# Fitting a minibinder to the phosphocarrier protein HPr

This site on HPr, a phosphocarrier protein from Actinomycetes, poses a problem of mixed chemistry. Greasy side chains lie beside hydroxyls, amides and positive charges, so a binder must cover nonpolar surface without depriving polar groups of partners. Here a 93-residue minibinder is altered one substitution at a time, each made on the running best. All structures and effects on binding are inferred from computer models, and none is measured.

Target sequence: MPSRTTTIAAASGLHARPAAMFVQAASKSSLAVTIGRPGETPVDARSILSVMGLGAKCGETVELTVEGEGAEQVLDDLIANLQTDPEA

Starting binder: NNKREEVEVKIPGYPGSVLVIKEGDRVVVRRFKKGAIVPKVIKAAYEEFKKAGYEIIEYKPDRLIFKADLSIEDLREIFATIAFLVALKEANQ

In the starting model, the binder's first helix meets the target around Ser47, Ile48 and Leu49. Its second helix lies across the target's Met52 and the stretch from His15 to Gln24.

## E48V

If the E48V mutant were made, would it lose grip on the target?

Prediction: Yes, its grip would loosen. The binder's Glu48, in the first helix, hydrogen-bonds to the target's Ser47 and to the backbone of Ile48 and Leu49. Valine still touches the latter two residues but has no polar group to keep those bonds, which probably explains the loss.

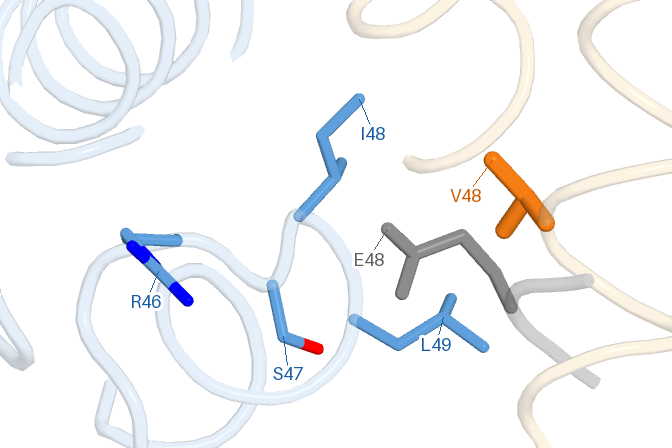
E48V beside the target's Ser47, Ile48 and Leu49, with the old side chain gray, the new one orange and target residues blue. The close-ups each come from a single predicted structure, whose polar contacts are dashed; the text counts only contacts that most of the models share.

## T81F

Would T81F tighten or loosen the grip on the target?

Prediction: Loosen it greatly. The binder's Thr81, in the second helix, sits against the target's Ala16, Ile48 and Met52. With phenylalanine the model finds no reliable placement for the binder, suggesting that the ring is too bulky.

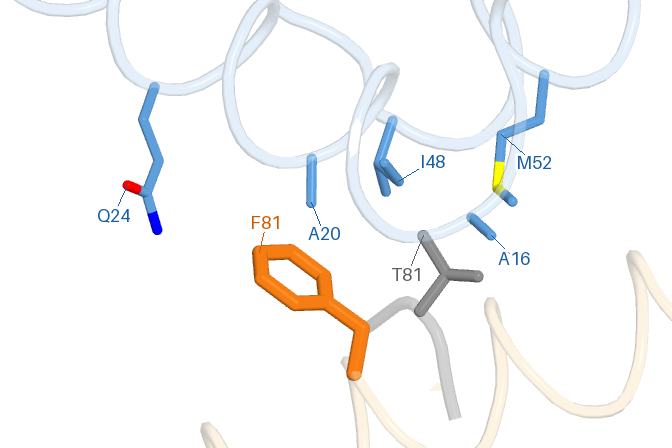
T81F with the target's Ala16, Ala20, Ile48 and Met52.

## E48W

How would you describe the impact of E48W on binding?

Prediction: Strongly negative, most likely. Tryptophan replaces the binder's hydrogen-bonding carboxylate with a large ring system, and no trustworthy complex emerges. Lost bonds and crowding may both contribute.

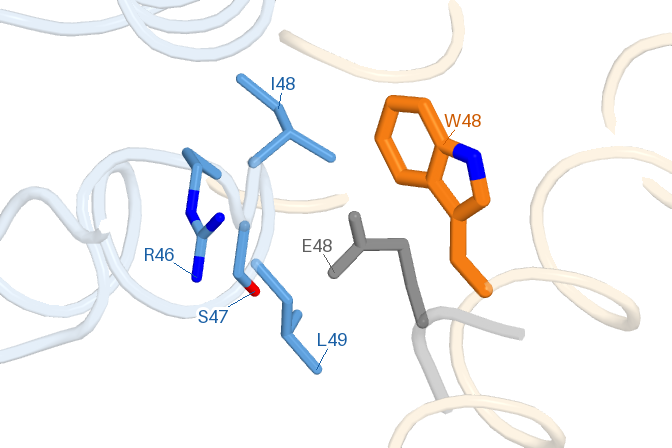
E48W near the target's Ser47, Ile48 and Leu49.

## T81W

Does the T81W mutant still hold onto the target as well as before?

Prediction: No, it holds on far less well. Tryptophan is even larger than phenylalanine, and the binding arrangement is again uncertain. The space that threonine fills appears to be tight.

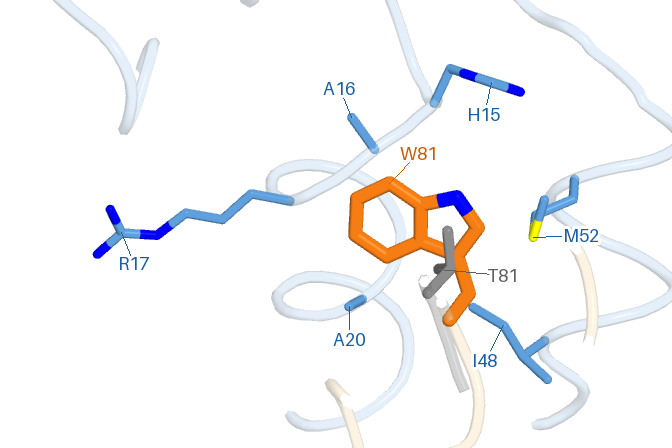
T81W among the target's Ala16, Ala20, Ile48 and Met52.

## A52K

Does A52K improve or worsen binding to the target?

Prediction: It improves binding. The binder's Ala52, in the first helix, only grazes the target's Leu49, whereas lysine rests against it. The gain plausibly comes from lysine's long hydrocarbon stem, which can cover a leucine while the charged tip stays in water. This mutant becomes the running best.

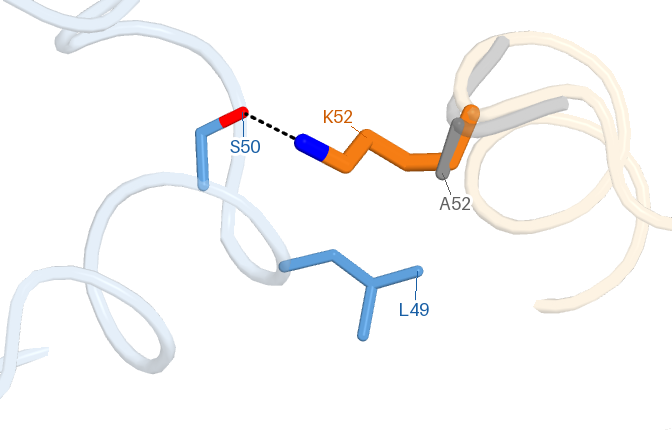
A52K next to the target's Leu49 and Ser50.

## T81M

How does T81M compare with the running best?

Prediction: It probably underperforms. Methionine touches the same target residues as threonine, namely Ala16, Ile48 and Met52, so the contacts alone do not explain the drop. Even a flexible chain may be too long here.

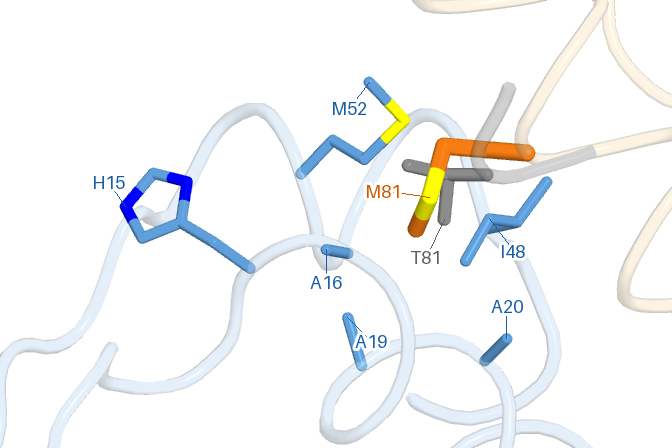
T81M with the target's Ala16, Ile48 and Met52.

## F49D

Would a binder carrying F49D lose grip on the target?

Prediction: Yes, its grip would loosen sharply. The binder's Phe49, in the first helix, leans on the target's Leu49, while aspartate makes no lasting contact. A new hydrogen bond from the binder's Lys51 to the backbone of the target's Arg46 does not compensate. A charge is probably a poor neighbour for this greasy patch.

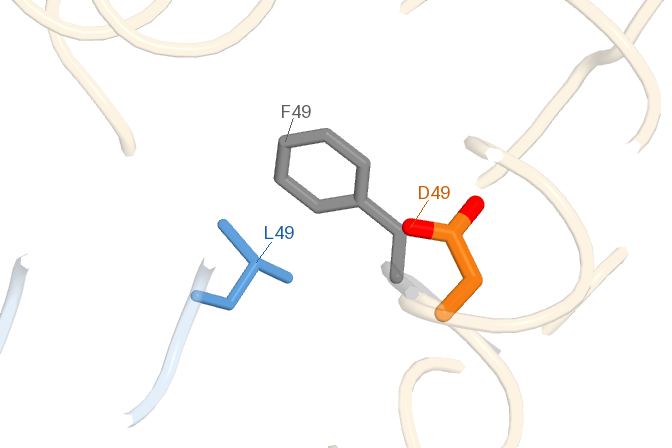
F49D beside the target's Leu49.

## T81H

Would T81H tighten or loosen the binder's hold?

Prediction: Loosen it considerably. The binder shifts, and histidine lies against the target's Val23 and Ile48, away from Ala16 and Met52. Some contacts form elsewhere, but the binder's Glu48 loses its packing on the target's Ser47 and Ile48 and its bond to the Ile48 backbone. Extra bulk at position 81 again seems hard to accommodate.

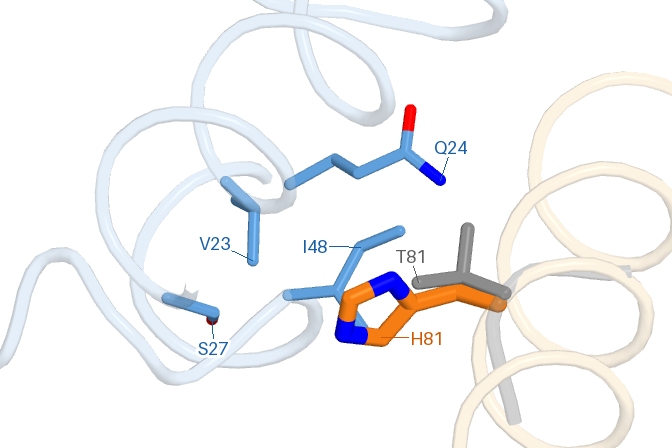
T81H with the target's Val23, Gln24 and Ile48, the old binder overlaid on the new pose.

## E48M

What impact does E48M have on binding?

Prediction: A strongly negative one, most likely. Methionine is close to glutamate in length, yet it keeps only a contact with the target's Ile48 and none of the hydrogen bonds. The binder's Leu88 also loses its backbone bond to the target's Gln24. Similar size is apparently no substitute for the carboxylate.

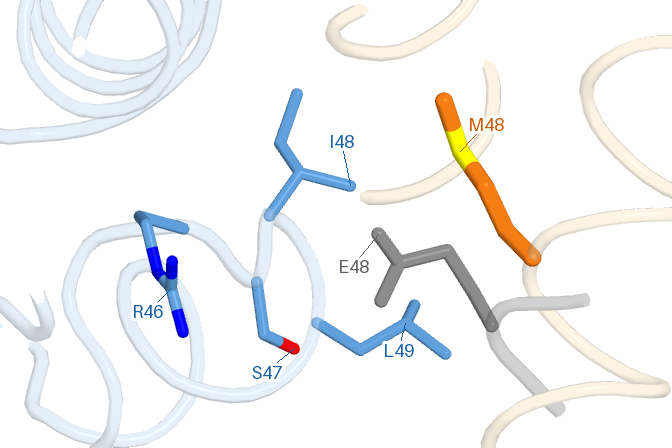
E48M near the target's Ser47, Ile48 and Leu49.

## E77I

Does the E77I mutant hold onto the target as well as the running best?

Prediction: Yes, and even better. The binder's Glu77, in the second helix, hydrogen-bonds to the target's His15 and touches Met52. Isoleucine instead packs against the target's Ala16, and the binder settles into a new position. Its Asp74 takes over the bond to His15, and its Ile78 reaches the target's Ile48.

There are costs: the binder's Glu48 loses its backbone bonds to the target, and its Arg76 approaches the like-charged Arg17 of the target. The gain may therefore reflect the overall repositioning as much as the new nonpolar contact. E77I is carried forward.

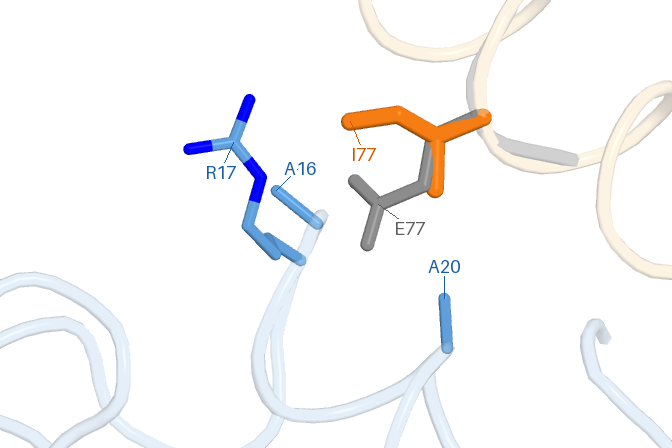
E77I with the target's Ala16, Arg17 and Ala20, the old binder overlaid on the new pose.

## L85N

Can you tell whether L85N improves or worsens binding to the target?

Prediction: It improves binding. After the shift, the binder's Leu85, in the second helix, only brushes the target's Val23, Ser27 and Arg46. Asparagine hydrogen-bonds to Ser27 and the Arg46 backbone, so its amide seems to suit this polar spot.

Elsewhere, the binder's Glu48 regains its bond to the backbone of the target's Leu49, while Ile77 and Phe84 pick up the target's Arg17 and Lys28, respectively. The two arginines are no longer close. L85N joins the running best.

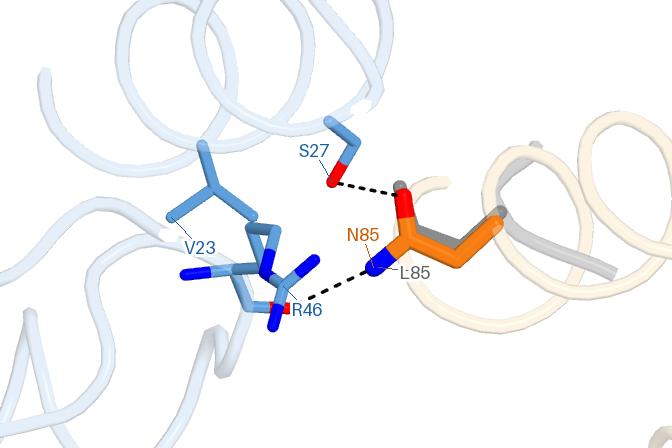
L85N beside the target's Val23, Ser27 and Arg46.

## F84H

How does F84H fare against the running best?

Prediction: It probably falls short. The binder's Phe84, in the second helix, lies along the target's Gln24 and Lys28, but histidine reaches only Gln24. Packing on the target's Leu49 and Arg17 also thins. The smaller, more polar ring likely covers the hydrocarbon parts of the glutamine and lysine less well.

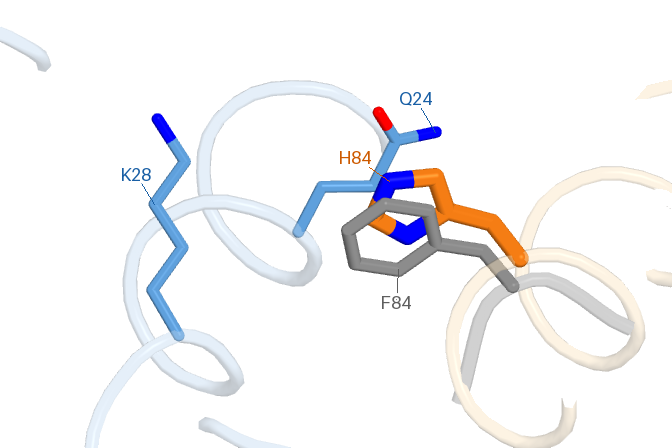
F84H with the target's Gln24 and Lys28.

## K10P

If the K10P mutant were made, would its grip slip?

Prediction: No, its grip stays about the same. Position 10 lies in the binder's first strand, where neither lysine nor proline keeps contact with the target. The binder's Glu48 stops packing on the target's Leu49, with no evident cost.

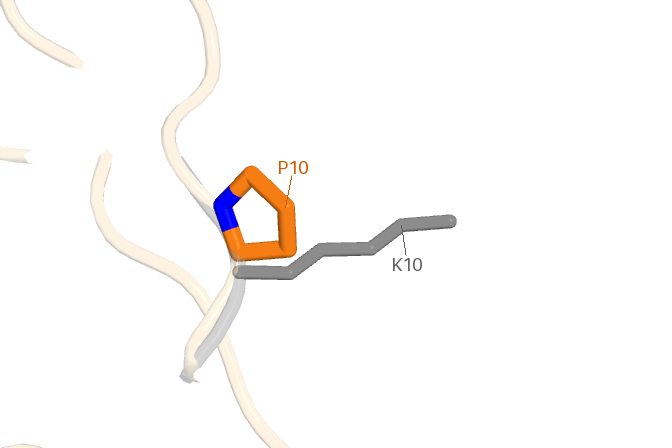
K10P, with no target residue near enough to be drawn.

## E48W on the updated binder

With A52K, E77I and L85N in place, would E48W tighten or loosen the grip?

Prediction: Loosen it severely. The binder's Glu48 now bonds to the target's Ser47 and the Leu49 backbone. Tryptophan again leaves the model without a dependable complex, suggesting that the repositioned binder still relies on this polar anchor.

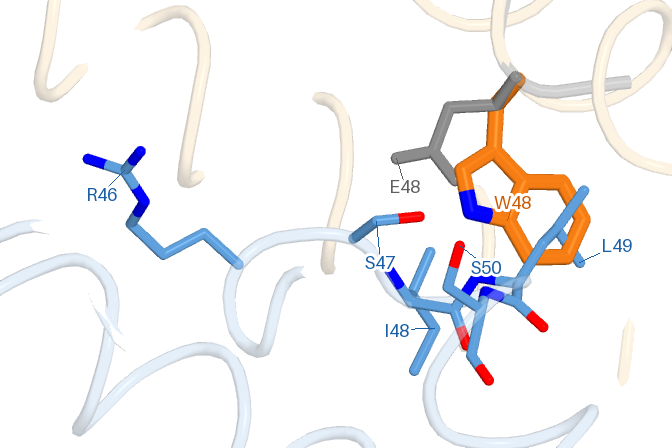
E48W overlaid on the earlier design's pose, near the target's Ser47, Ile48 and Leu49.

## F49V

How would you describe the effect of F49V on binding?

Prediction: Negligible, most likely. Valine hardly reaches the target's Leu49, but the binder's Tyr54 now packs there and may make up the difference. The binder's Glu48 trades packing on that leucine for a bond to the backbone of the target's Ile48. Alongside F49D, tested on an earlier binder, this suggests that nonpolar character matters more than the ring. The running best keeps Phe49.

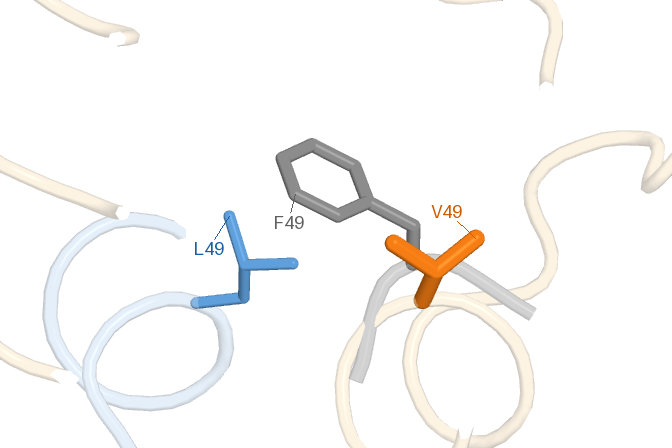
F49V beside the target's Leu49.

## L88V

Does the L88V mutant keep its hold on the target?

Prediction: Yes, about as well as before. The binder's Leu88, in the second helix, touches the target's Ser27 and Lys28, while the shorter valine touches only Lys28. New hydrogen bonds may offset this, from the binder's Asn92 to the target's Ser30 and from its Glu48 to the backbone of the target's Ile48. Leu88 stays.

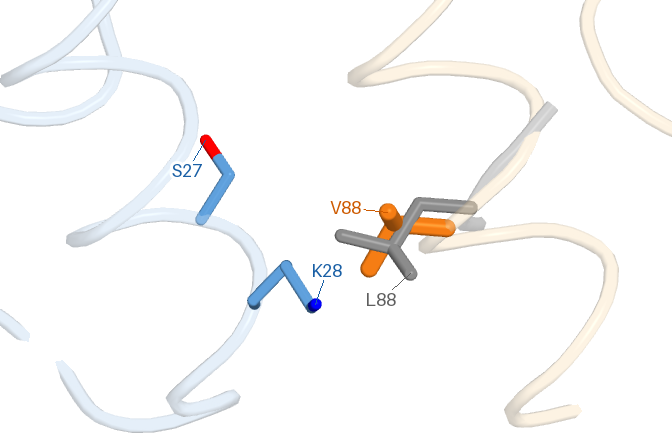
L88V with the target's Ser27 and Lys28.

## T81W on the updated binder

With A52K, E77I and L85N in place, does T81W improve or worsen binding?

Prediction: It worsens binding greatly. The binder's Thr81 now nestles against the target's Val23 and Ile48, and tryptophan once more yields no credible placement. The neighbours have changed, but room still seems scarce.

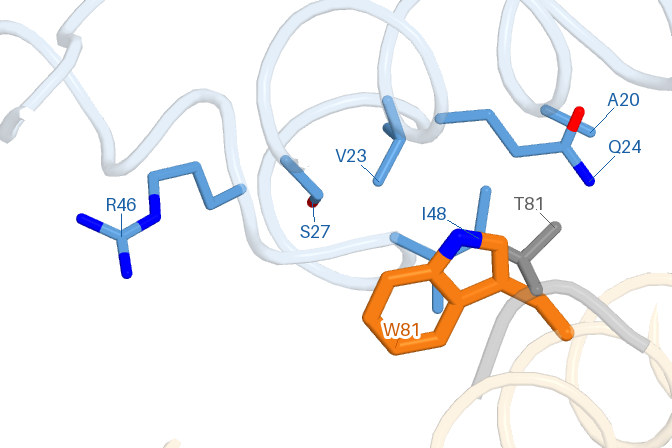
T81W among the target's Ala20, Val23, Gln24 and Ile48.

## What this target wants from a binder

The best design overall is A52K + E77I + L85N. It is predicted to bind far better than the starting binder, and its interface is modelled with confidence.

Final binder: NNKREEVEVKIPGYPGSVLVIKEGDRVVVRRFKKGAIVPKVIKAAYEEFKKKGYEIIEYKPDRLIFKADLSIEDLRIIFATIAFNVALKEANQ

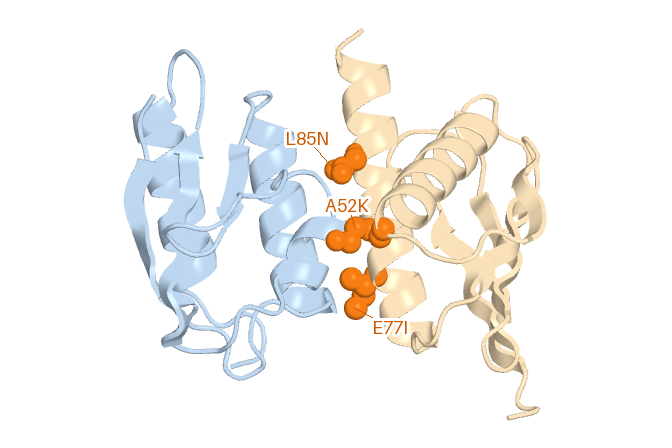
The final complex, with the target pale blue, the binder pale orange and the substituted side chains as orange spheres.

On the binder's first helix, the predictions favor Glu48, whose carboxylate bonds to the target's Ser47 and the Leu49 backbone. They also favor hydrocarbon cover for that leucine, supplied by a nonpolar residue at binder position 49 and the stem of Lys52.

On the second helix, they favor nonpolar Ile77 against the target's Ala16 and Arg17, and compact Thr81 against the target's Val23 and Ile48. The binder's Ile78 and Ile82 also pack on that isoleucine, though neither is varied here. Further along, the models prefer Phe84 over the target's Gln24 and Lys28, and the amide of Asn85 for the target's Ser27 and Arg46 backbone. Binder position 88 accepts leucine or valine.

The predictions argue against nonpolar replacements for the binder's Glu48, larger side chains at 81, aspartate at 49 and histidine at 84. Added bulk or greasiness is no general remedy here: the favored side chains fit the available space and offer hydrogen bonds where the target presents polar groups.